Fitting a nanobody to the helical face of YoeB

How does a binder cover a surface where oily side chains sit among charges of both signs? Burying the oily groups is favorable, but a charge that loses its surrounding water usually needs a partner in exchange. This is the problem posed by a largely helical site on the putative mRNA interferase YoeB from the Bacteroidota/Chlorobiota group.

Target sequence: MYEVIPTKQALEDIESFRRAGDKASLKKIYALIEELYEHPYTGTGKPEPLKDNWSGYWSRRINKKDRLIYAVEEERVIVTVVQAKEHYGDK

Starting nanobody sequence: AVQLQASGGGFVQPGGSLRLSCAASGFTGRLIVMGWFRQAPGKEREFVSYIQWWSGSPYYEDSVKGRFTISRDNSKNTVYLQMNSLRAEDTATYYCAAEIFDGVTGDIYDYWGQGTQVTVSS

The predicted pose of the binder on its target:
Amino acid sequence: MYEVIPTKQALEDIESFRRAGDKASLKKIYALIEELYEHPYTGTGKPEPLKDNWSGYWSRRINKKDRLIYAVEEERVIVTVVQAKEHYGDK
Amino acid sequence: AVQLQASGGGFVQPGGSLRLSCAASGFTGRLIVMGWFRQAPGKEREFVSYIQWWSGSPYYEDSVKGRFTISRDNSKNTVYLQMNSLRAEDTATYYCAAEIFDGVTGDIYDYWGQGTQVTVSS
Repeated sequence: MYEVIPTKQALEDIESFRRAGDKASLKKIYALIEELYEHPYTGTGKPEPLKDNWSGYWSRRINKKDRLIYAVEEERVIVTVVQAKEHYGDK
Repeated sequence: AVQLQASGGGFVQPGGSLRLSCAASGFTGRLIVMGWFRQAPGKEREFVSYIQWWSGSPYYEDSVKGRFTISRDNSKNTVYLQMNSLRAEDTATYYCAAEIFDGVTGDIYDYWGQGTQVTVSS
């Protein structure tokens, strides 16, 4: 079983769904997190490895727009969730 | 059945302190948020504070920031509200609330405790 930990960005992203009243996205996020404890590479939300600037990271779909982005450290048995919302305007 | 058992209310003079606690039991899911709301007679229930269970990150209504501190004991499924510098306007019934994710149904359910009275008066 993996330890699953969030970054500050991931926590803020999750909290923003709460503030917006987006219960459907929150439900999906927690369902995905439950899977990450047990099987970070398989399950719902179309798990896939990312490329280019995100090489070494994985994604899961939360909704039409947003993805849960995470890294798996197999030696440490740790999954780090780095974000849970699309950040197109981040520059 | 899910139960939220709140305690720690009482009578205190202005400027005093109280510590509320609320233990969650009887659930099979995962706690998402626990927190506190309050309601004075004849007024609407208002948000006080909550703690995000996974991270322990606290959130506060503006009027209680700096005076109230929310915390949790993860091993006991218990949330605490340390109330300092209490004022007459803090007099209310304080209700514990929780959001719980049920991994079987995939839904989030809201639960409420019975409430505990806090009275701040000279």

All structures and outcomes here are computed predictions, and none has been checked by experiment. Residues are numbered sequentially along each chain, without an antibody numbering scheme. Each step makes its swaps in the incumbent, the best nanobody so far, and is judged against it.

Q: What is your call on R30I+D107K: keep, cut, or indifferent?

A: Cut; predicted binding worsens sharply. In the incumbent, Arg30 of CDR1 lies against target Tyr37 and forms a salt bridge with target Glu34, while Asp107 of CDR3 pairs with target Lys27. The swaps remove one charge and reverse the other, which plausibly costs both bridges, though the variant has no reliable pose to inspect.

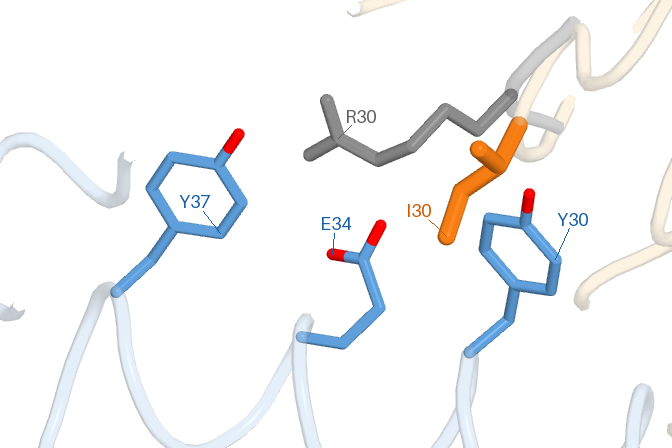
R30I is overlaid on the incumbent's pose, with the old side chain gray, the new one orange, and target Tyr30, Glu34 and Tyr37 blue. Dashes in these pictures mark polar contacts in a single prediction; the discussion ignores those that don't recur across predictions.

Q: How does Y59E+D107Y compare with the incumbent?

A: It probably underperforms. Binder Tyr59 in CDR2 rests on target Glu15, so a glutamate here could set like charges side by side, while Tyr107 cannot form a salt bridge with target Lys27. The variant's placement is uncertain, and either swap could be responsible.

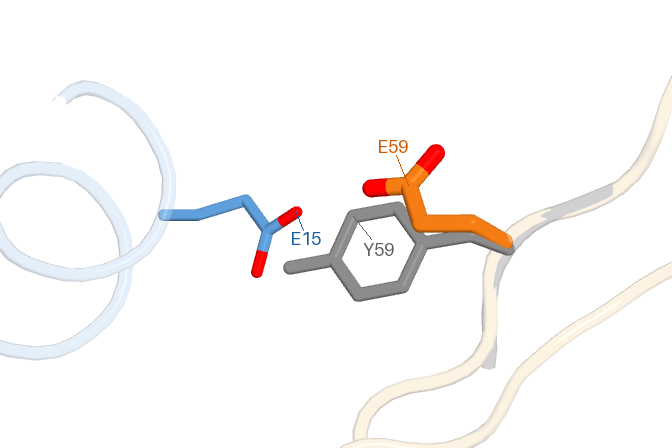
Y59E is overlaid on the incumbent's pose beside target Glu15.

Q: Should F101W+D110S be considered a gain-of-binding variant?

A: No, it is predicted to lose binding. In CDR3, Phe101 covers target Tyr30, Ala31 and Glu34, and Asp110 pairs with target Lys23. Tryptophan may be too bulky, and serine gives up a charge, but no dependable structure emerges to test either idea.

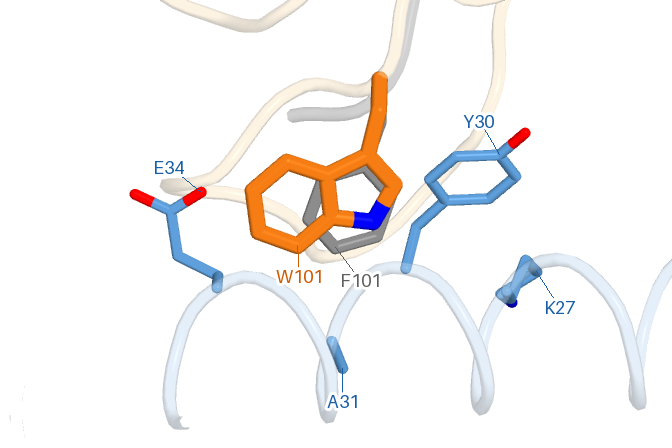
F101W is shown with target Lys27, Tyr30, Ala31 and Glu34.

Q: Does S55G+F101Y compromise binding?

A: No, it is a predicted improvement, and both swaps enter the incumbent. Binder Tyr101 keeps the ring's contacts with target Tyr30, Ala31 and Glu34 and adds a hydroxyl that may suit this partly polar patch. In CDR2, Gly55 only grazes target Leu11, against which serine packs, and binder Gln52 loses its hydrogen bond to target Tyr30. Glycine might let the loop relax, but the contacts do not explain the gain.

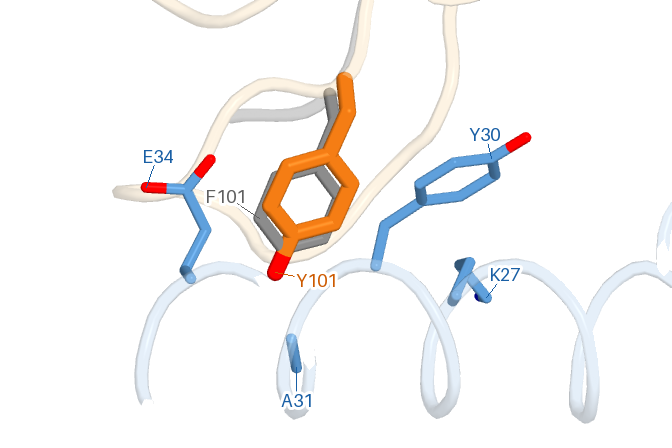
F101Y is shown with target Lys27, Tyr30, Ala31 and Glu34.

Q: Is D107F one to keep, cut, or treat with indifference?

A: Cut; modelled binding worsens. Phenylalanine cannot replace the salt bridge between binder Asp107 and target Lys27. Although the new pose is unresolved, this lone swap suggests that the aspartate matters, probably through its charge.

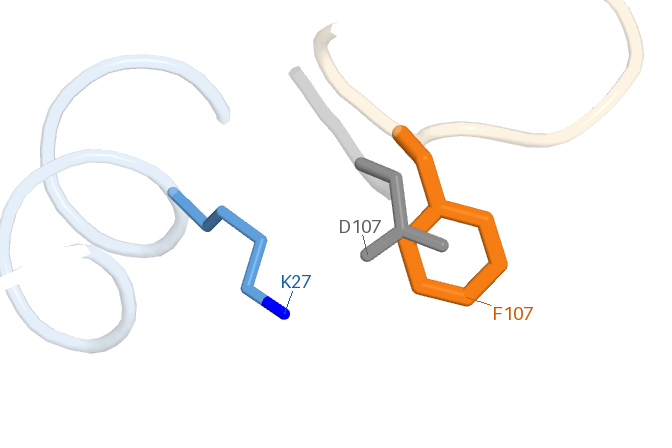
D107F is overlaid on the incumbent's pose beside target Lys27.

Q: How does R30Y+G55F affect this binder?

A: It probably falls short of the incumbent. Tyrosine at binder position 30 lacks the charge that pairs with target Glu34, and Phe55 puts a large ring where glycine just reaches target Leu11. Lost attraction and crowding are both plausible, but the variant cannot be placed with confidence.

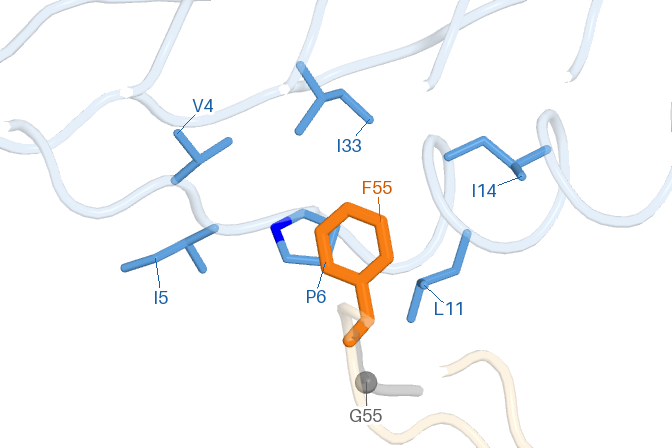
G55F is shown with target residues including Pro6, Leu11, Ile14 and Ile33.

Q: Does Y50I+Y101M count as a gain in binding?

A: No, the predicted loss is large. Binder Tyr50 in CDR2 presses against target Glu15 and hydrogen-bonds to it, a bond that isoleucine's side chain cannot make. Met101 replaces the flat ring over target Tyr30 and Ala31 with a flexible chain. Both losses may matter, and the resulting pose is unclear.

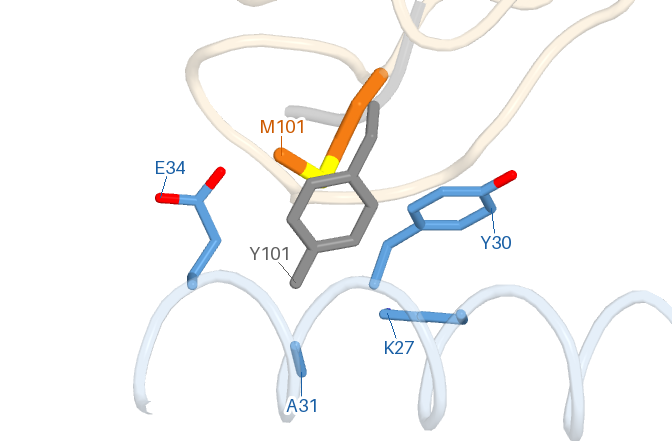
Y101M is shown with target Lys27, Tyr30, Ala31 and Glu34.

Q: Does P58A compromise binding relative to the incumbent?

A: No, it is a large predicted improvement and is carried forward. Neither proline nor alanine at this CDR2 position makes lasting contact with the target. Elsewhere, binder Glu99 gains a salt bridge with target Lys23, and binder Tyr101 loses contact with target Glu34. Removing proline's backbone constraint may help neighboring residues settle, although the contacts alone do not account for so large an effect.

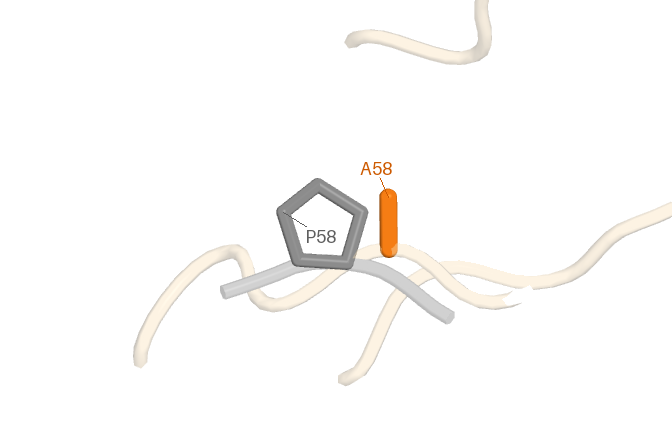
P58A is shown with no target residue near enough to draw.

Q: What is your call on Q52N+W54M?

A: Cut; computed binding is far worse. Binder Gln52 hydrogen-bonds to the backbone of target Leu11, which the shorter asparagine hardly reaches. Binder Trp54 bonds to the backbone of target Val4 and spans a hydrophobic patch of Val4, Ile5, Pro6, Leu11, Ile14, Ile33 and Val81. Methionine retains only Pro6 and Ile33, and binder Tyr59 also leaves target Glu15. This step alone cannot divide the blame.

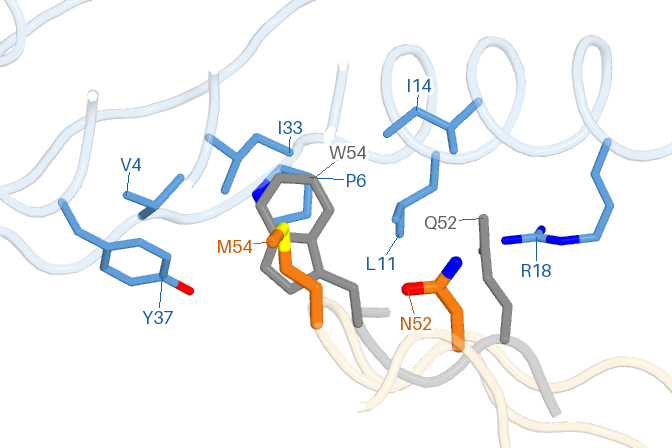
W54M and Q52N are shown with target residues including Val4, Pro6, Leu11 and Ile33.

Q: How does W54Y+G106E measure up to the incumbent?

A: It probably underperforms by a wide margin. Binder Tyr54 covers less of the hydrophobic patch and lacks the bond to target Val4, while binder Gln52 shifts from target Leu11 to Glu15. In CDR3, Glu106 only brushes target Lys27, as glycine does, so its charge finds no salt bridge.

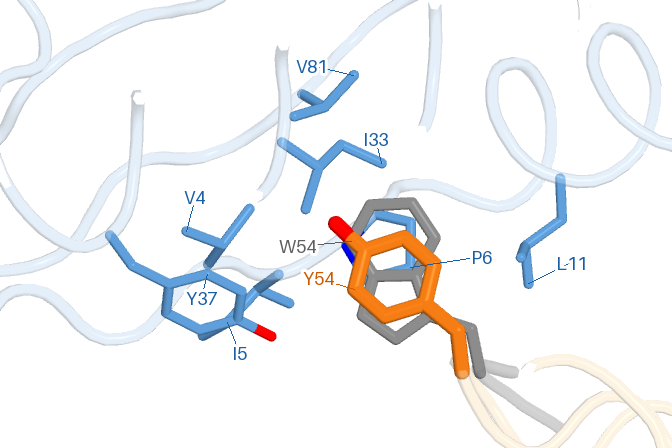
W54Y is shown with target residues including Val4, Pro6, Leu11 and Ile33.

Q: Is Y50A+E99G a gain-of-binding variant?

A: No, it is expected to lose binding heavily. Alanine removes the binder's Tyr50 ring and hydroxyl from target Glu15, and glycine removes the CDR3 carboxylate that bridges target Arg18 and Lys23. No trustworthy pose results, which is consistent with stripping away polar anchors.

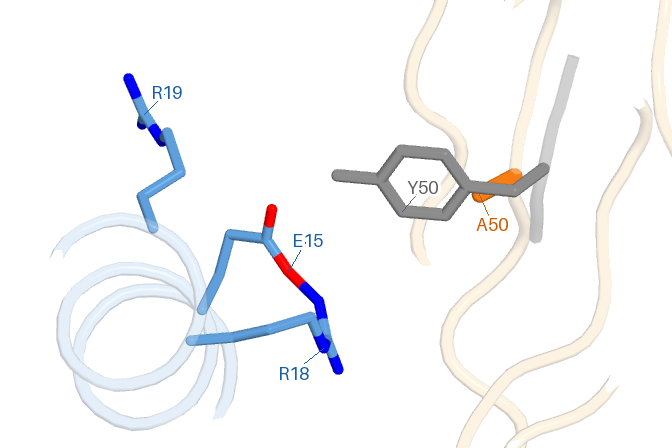
Y50A is shown with target Glu15, Arg18 and Arg19.

Q: Does I32E+G106K compromise binding?

A: Yes, severely, according to the prediction. Ile32 in CDR1 touches target Arg18 and Tyr30, whereas glutamate keeps only Tyr30 and may be costly to bury. Binder Lys106 forms a salt bridge with target Glu34, but binder Arg30 loses its hold on both Glu34 and Tyr37. Even with other gains, including a bridge from binder Asp110 to target Lys23, the exchange is unfavorable. A new salt bridge can come at the expense of an existing one.

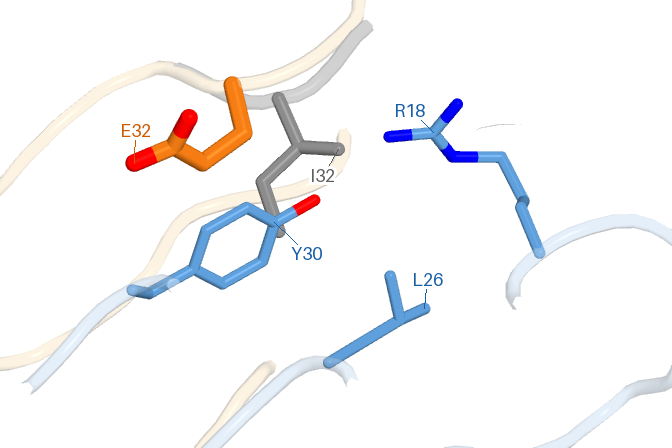
I32E is shown with target Arg18, Leu26 and Tyr30.

Q: What about W54M alone: keep, cut, or indifferent?

A: Indifferent; predicted binding is about flat, and the incumbent stays. Methionine gives up the bond to target Val4 but nestles against target Pro6, Leu11, Tyr30 and Ile33. Binder Tyr50 gains packing and a hydrogen bond with target Arg18, which may compensate. The loss with Q52N+W54M therefore points to Q52N, alone or in combination.

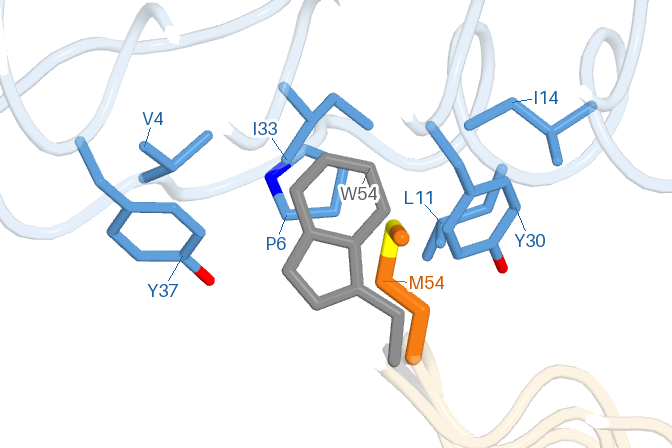
W54M is shown with target residues including Pro6, Leu11, Tyr30 and Ile33.

Q: How does Q52E+G55I compare with the incumbent?

A: It probably underperforms badly. Binder Glu52 still touches target Leu11, but it lacks glutamine's amide donor and loses the backbone hydrogen bond. Binder Ile55 settles against target Pro6 and Leu11, while binder Trp54 loses Leu11, so the added bulk may simply displace a neighbor.

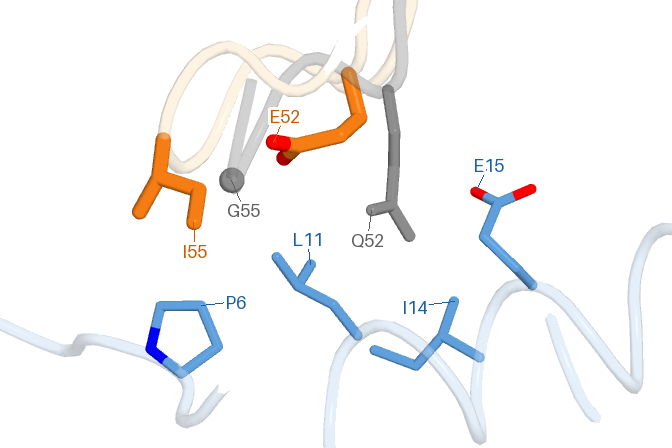
Q52E and G55I are shown with target Pro6, Leu11, Ile14 and Glu15.

Q: Should W54M+S57T be considered a gain-of-binding variant?

A: Yes, it is predicted to gain binding, and both swaps are carried forward. Binder Met54 makes the same contacts as it does alone, binder Tyr50 again engages target Arg18, and binder Ile32 now reaches target Leu26. Since W54M alone is neutral, S57T appears to supply the gain in this setting. Neither serine nor threonine there holds a target contact, so the branched side chain may act by steadying CDR2.

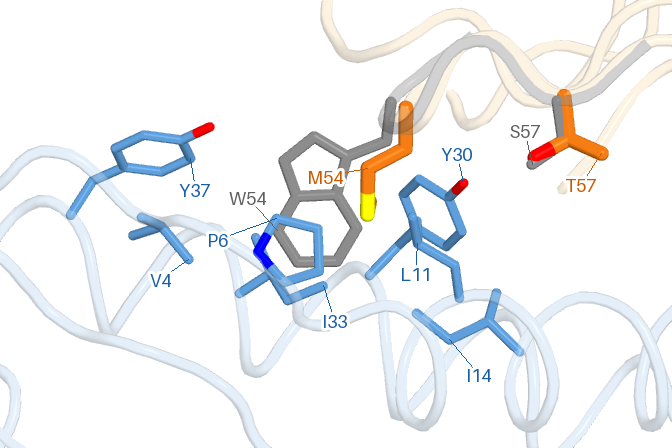
W54M and S57T are shown with target residues including Pro6, Leu11, Tyr30 and Ile33.

Q: Does I32A+D107S compromise binding?

A: Yes, modelled binding drops steeply. Binder Ala32 keeps target Tyr30 but falls short of Leu26, and binder Ser107 only skims target Lys27, with no salt bridge. Binder Tyr50 also loses hydrogen bonds to target Arg18 and Arg19, suggesting that the disturbance spreads across the interface.

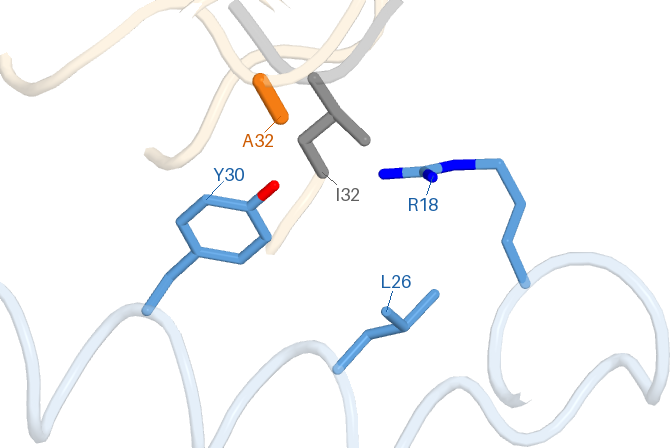
I32A is shown with target Arg18, Leu26 and Tyr30.

Q: What is your call on I32F+Y101F?

A: Cut; predicted binding worsens. Binder Phe32 trades target Leu26 for Ile33, while binder Phe101 sheds the hydroxyl and picks up target Glu34. Despite some new contacts elsewhere, target Arg18 loses its packing with binder Val33 and its hydrogen bond with binder Tyr50. The larger residue at 32 may shift the fit, though neither swap is isolated.

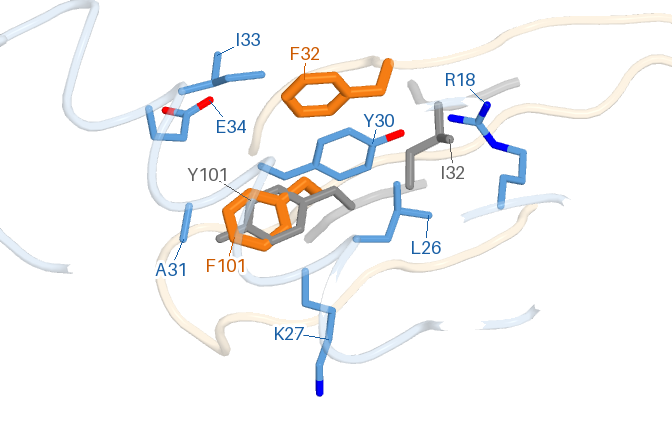
Y101F and I32F are shown with target residues including Leu26, Tyr30, Ile33 and Glu34.

Q: How does Y59R+D107R affect this binder?

A: It probably falls far behind the incumbent. Binder Tyr59 lies against target Glu15 and Arg19, and binder Asp107 pairs with target Lys27, so each new arginine would approach a positive charge. Repulsion is a reasonable inference, but the pose is too uncertain to confirm it.

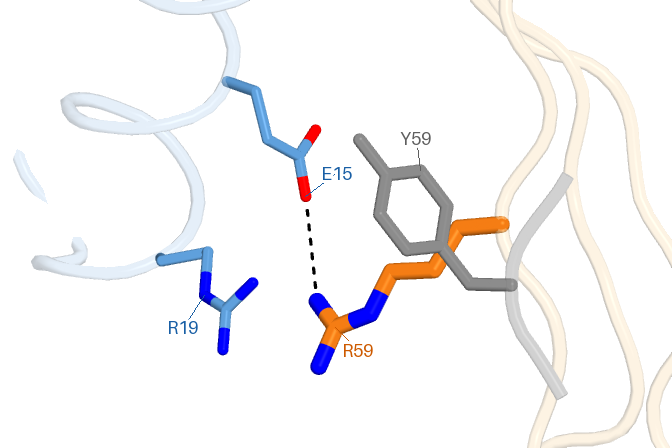
Y59R is shown with target Glu15 and Arg19.

Q: Is Y101V a gain-of-binding variant?

A: No, the computed loss is large. Valine is probably too short to cover target Tyr30 and Ala31 as the binder's Tyr101 ring does. This single swap is enough to leave the nanobody without a convincing placement.

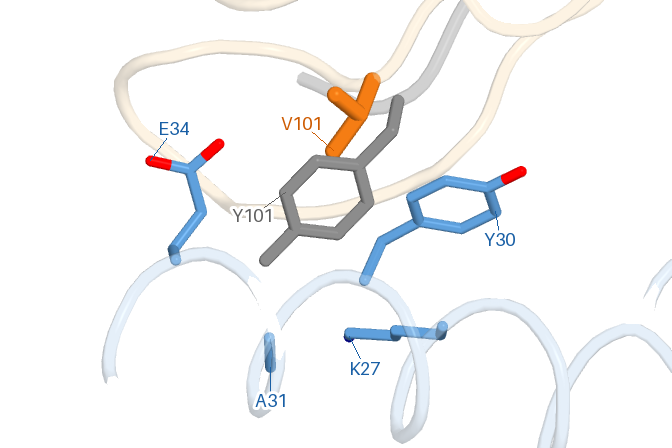
Y101V is shown with target Lys27, Tyr30, Ala31 and Glu34.

The best design overall carries W54M+S55G+S57T+P58A+F101Y. It is predicted to bind far better than the start, with a confidently modelled interface.

Final nanobody sequence: AVQLQASGGGFVQPGGSLRLSCAASGFTGRLIVMGWFRQAPGKEREFVSYIQWMGGTAYYEDSVKGRFTISRDNSKNTVYLQMNSLRAEDTATYYCAAEIYDGVTGDIYDYWGQGTQVTVSS

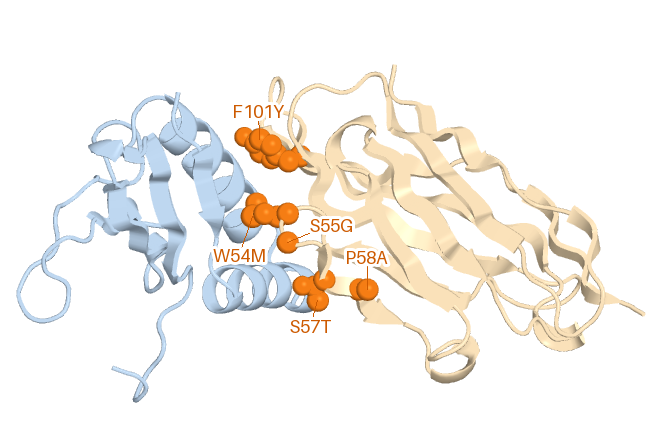
The final complex is shown with the target pale blue, the binder pale orange, and the side chains that differ from the start as orange spheres.

So what does this target want from a binder? Over its nonpolar surface, the predictions favor an aromatic ring at binder position 101, tyrosine in the best design, against target Tyr30 and Ala31. They favor a medium aliphatic side chain at 32 against target Leu26 and Tyr30, and methionine or tryptophan at 54 against target Pro6, Leu11 and Ile33. Binder Ile108, never varied, covers target Leu26 and Lys27.

Around these, the predictions favor matched polar partners: binder Arg30 with target Glu34, binder Glu99 with target Arg18, and binder Asp107 with target Lys27. The binder's Tyr50 and Tyr59 together cover target Glu15, Arg18 and Arg19, and its Gln52 bonds to the backbone of target Leu11. Binder Gly55, Thr57 and Ala58 make little contact, yet accompany the gains, perhaps by shaping CDR2. The predictions argue against removing or reversing the paired charges, shrinking positions 32, 50 or 101, shortening or charging 52, and adding bulk at 55, though most of these warnings rest on paired swaps.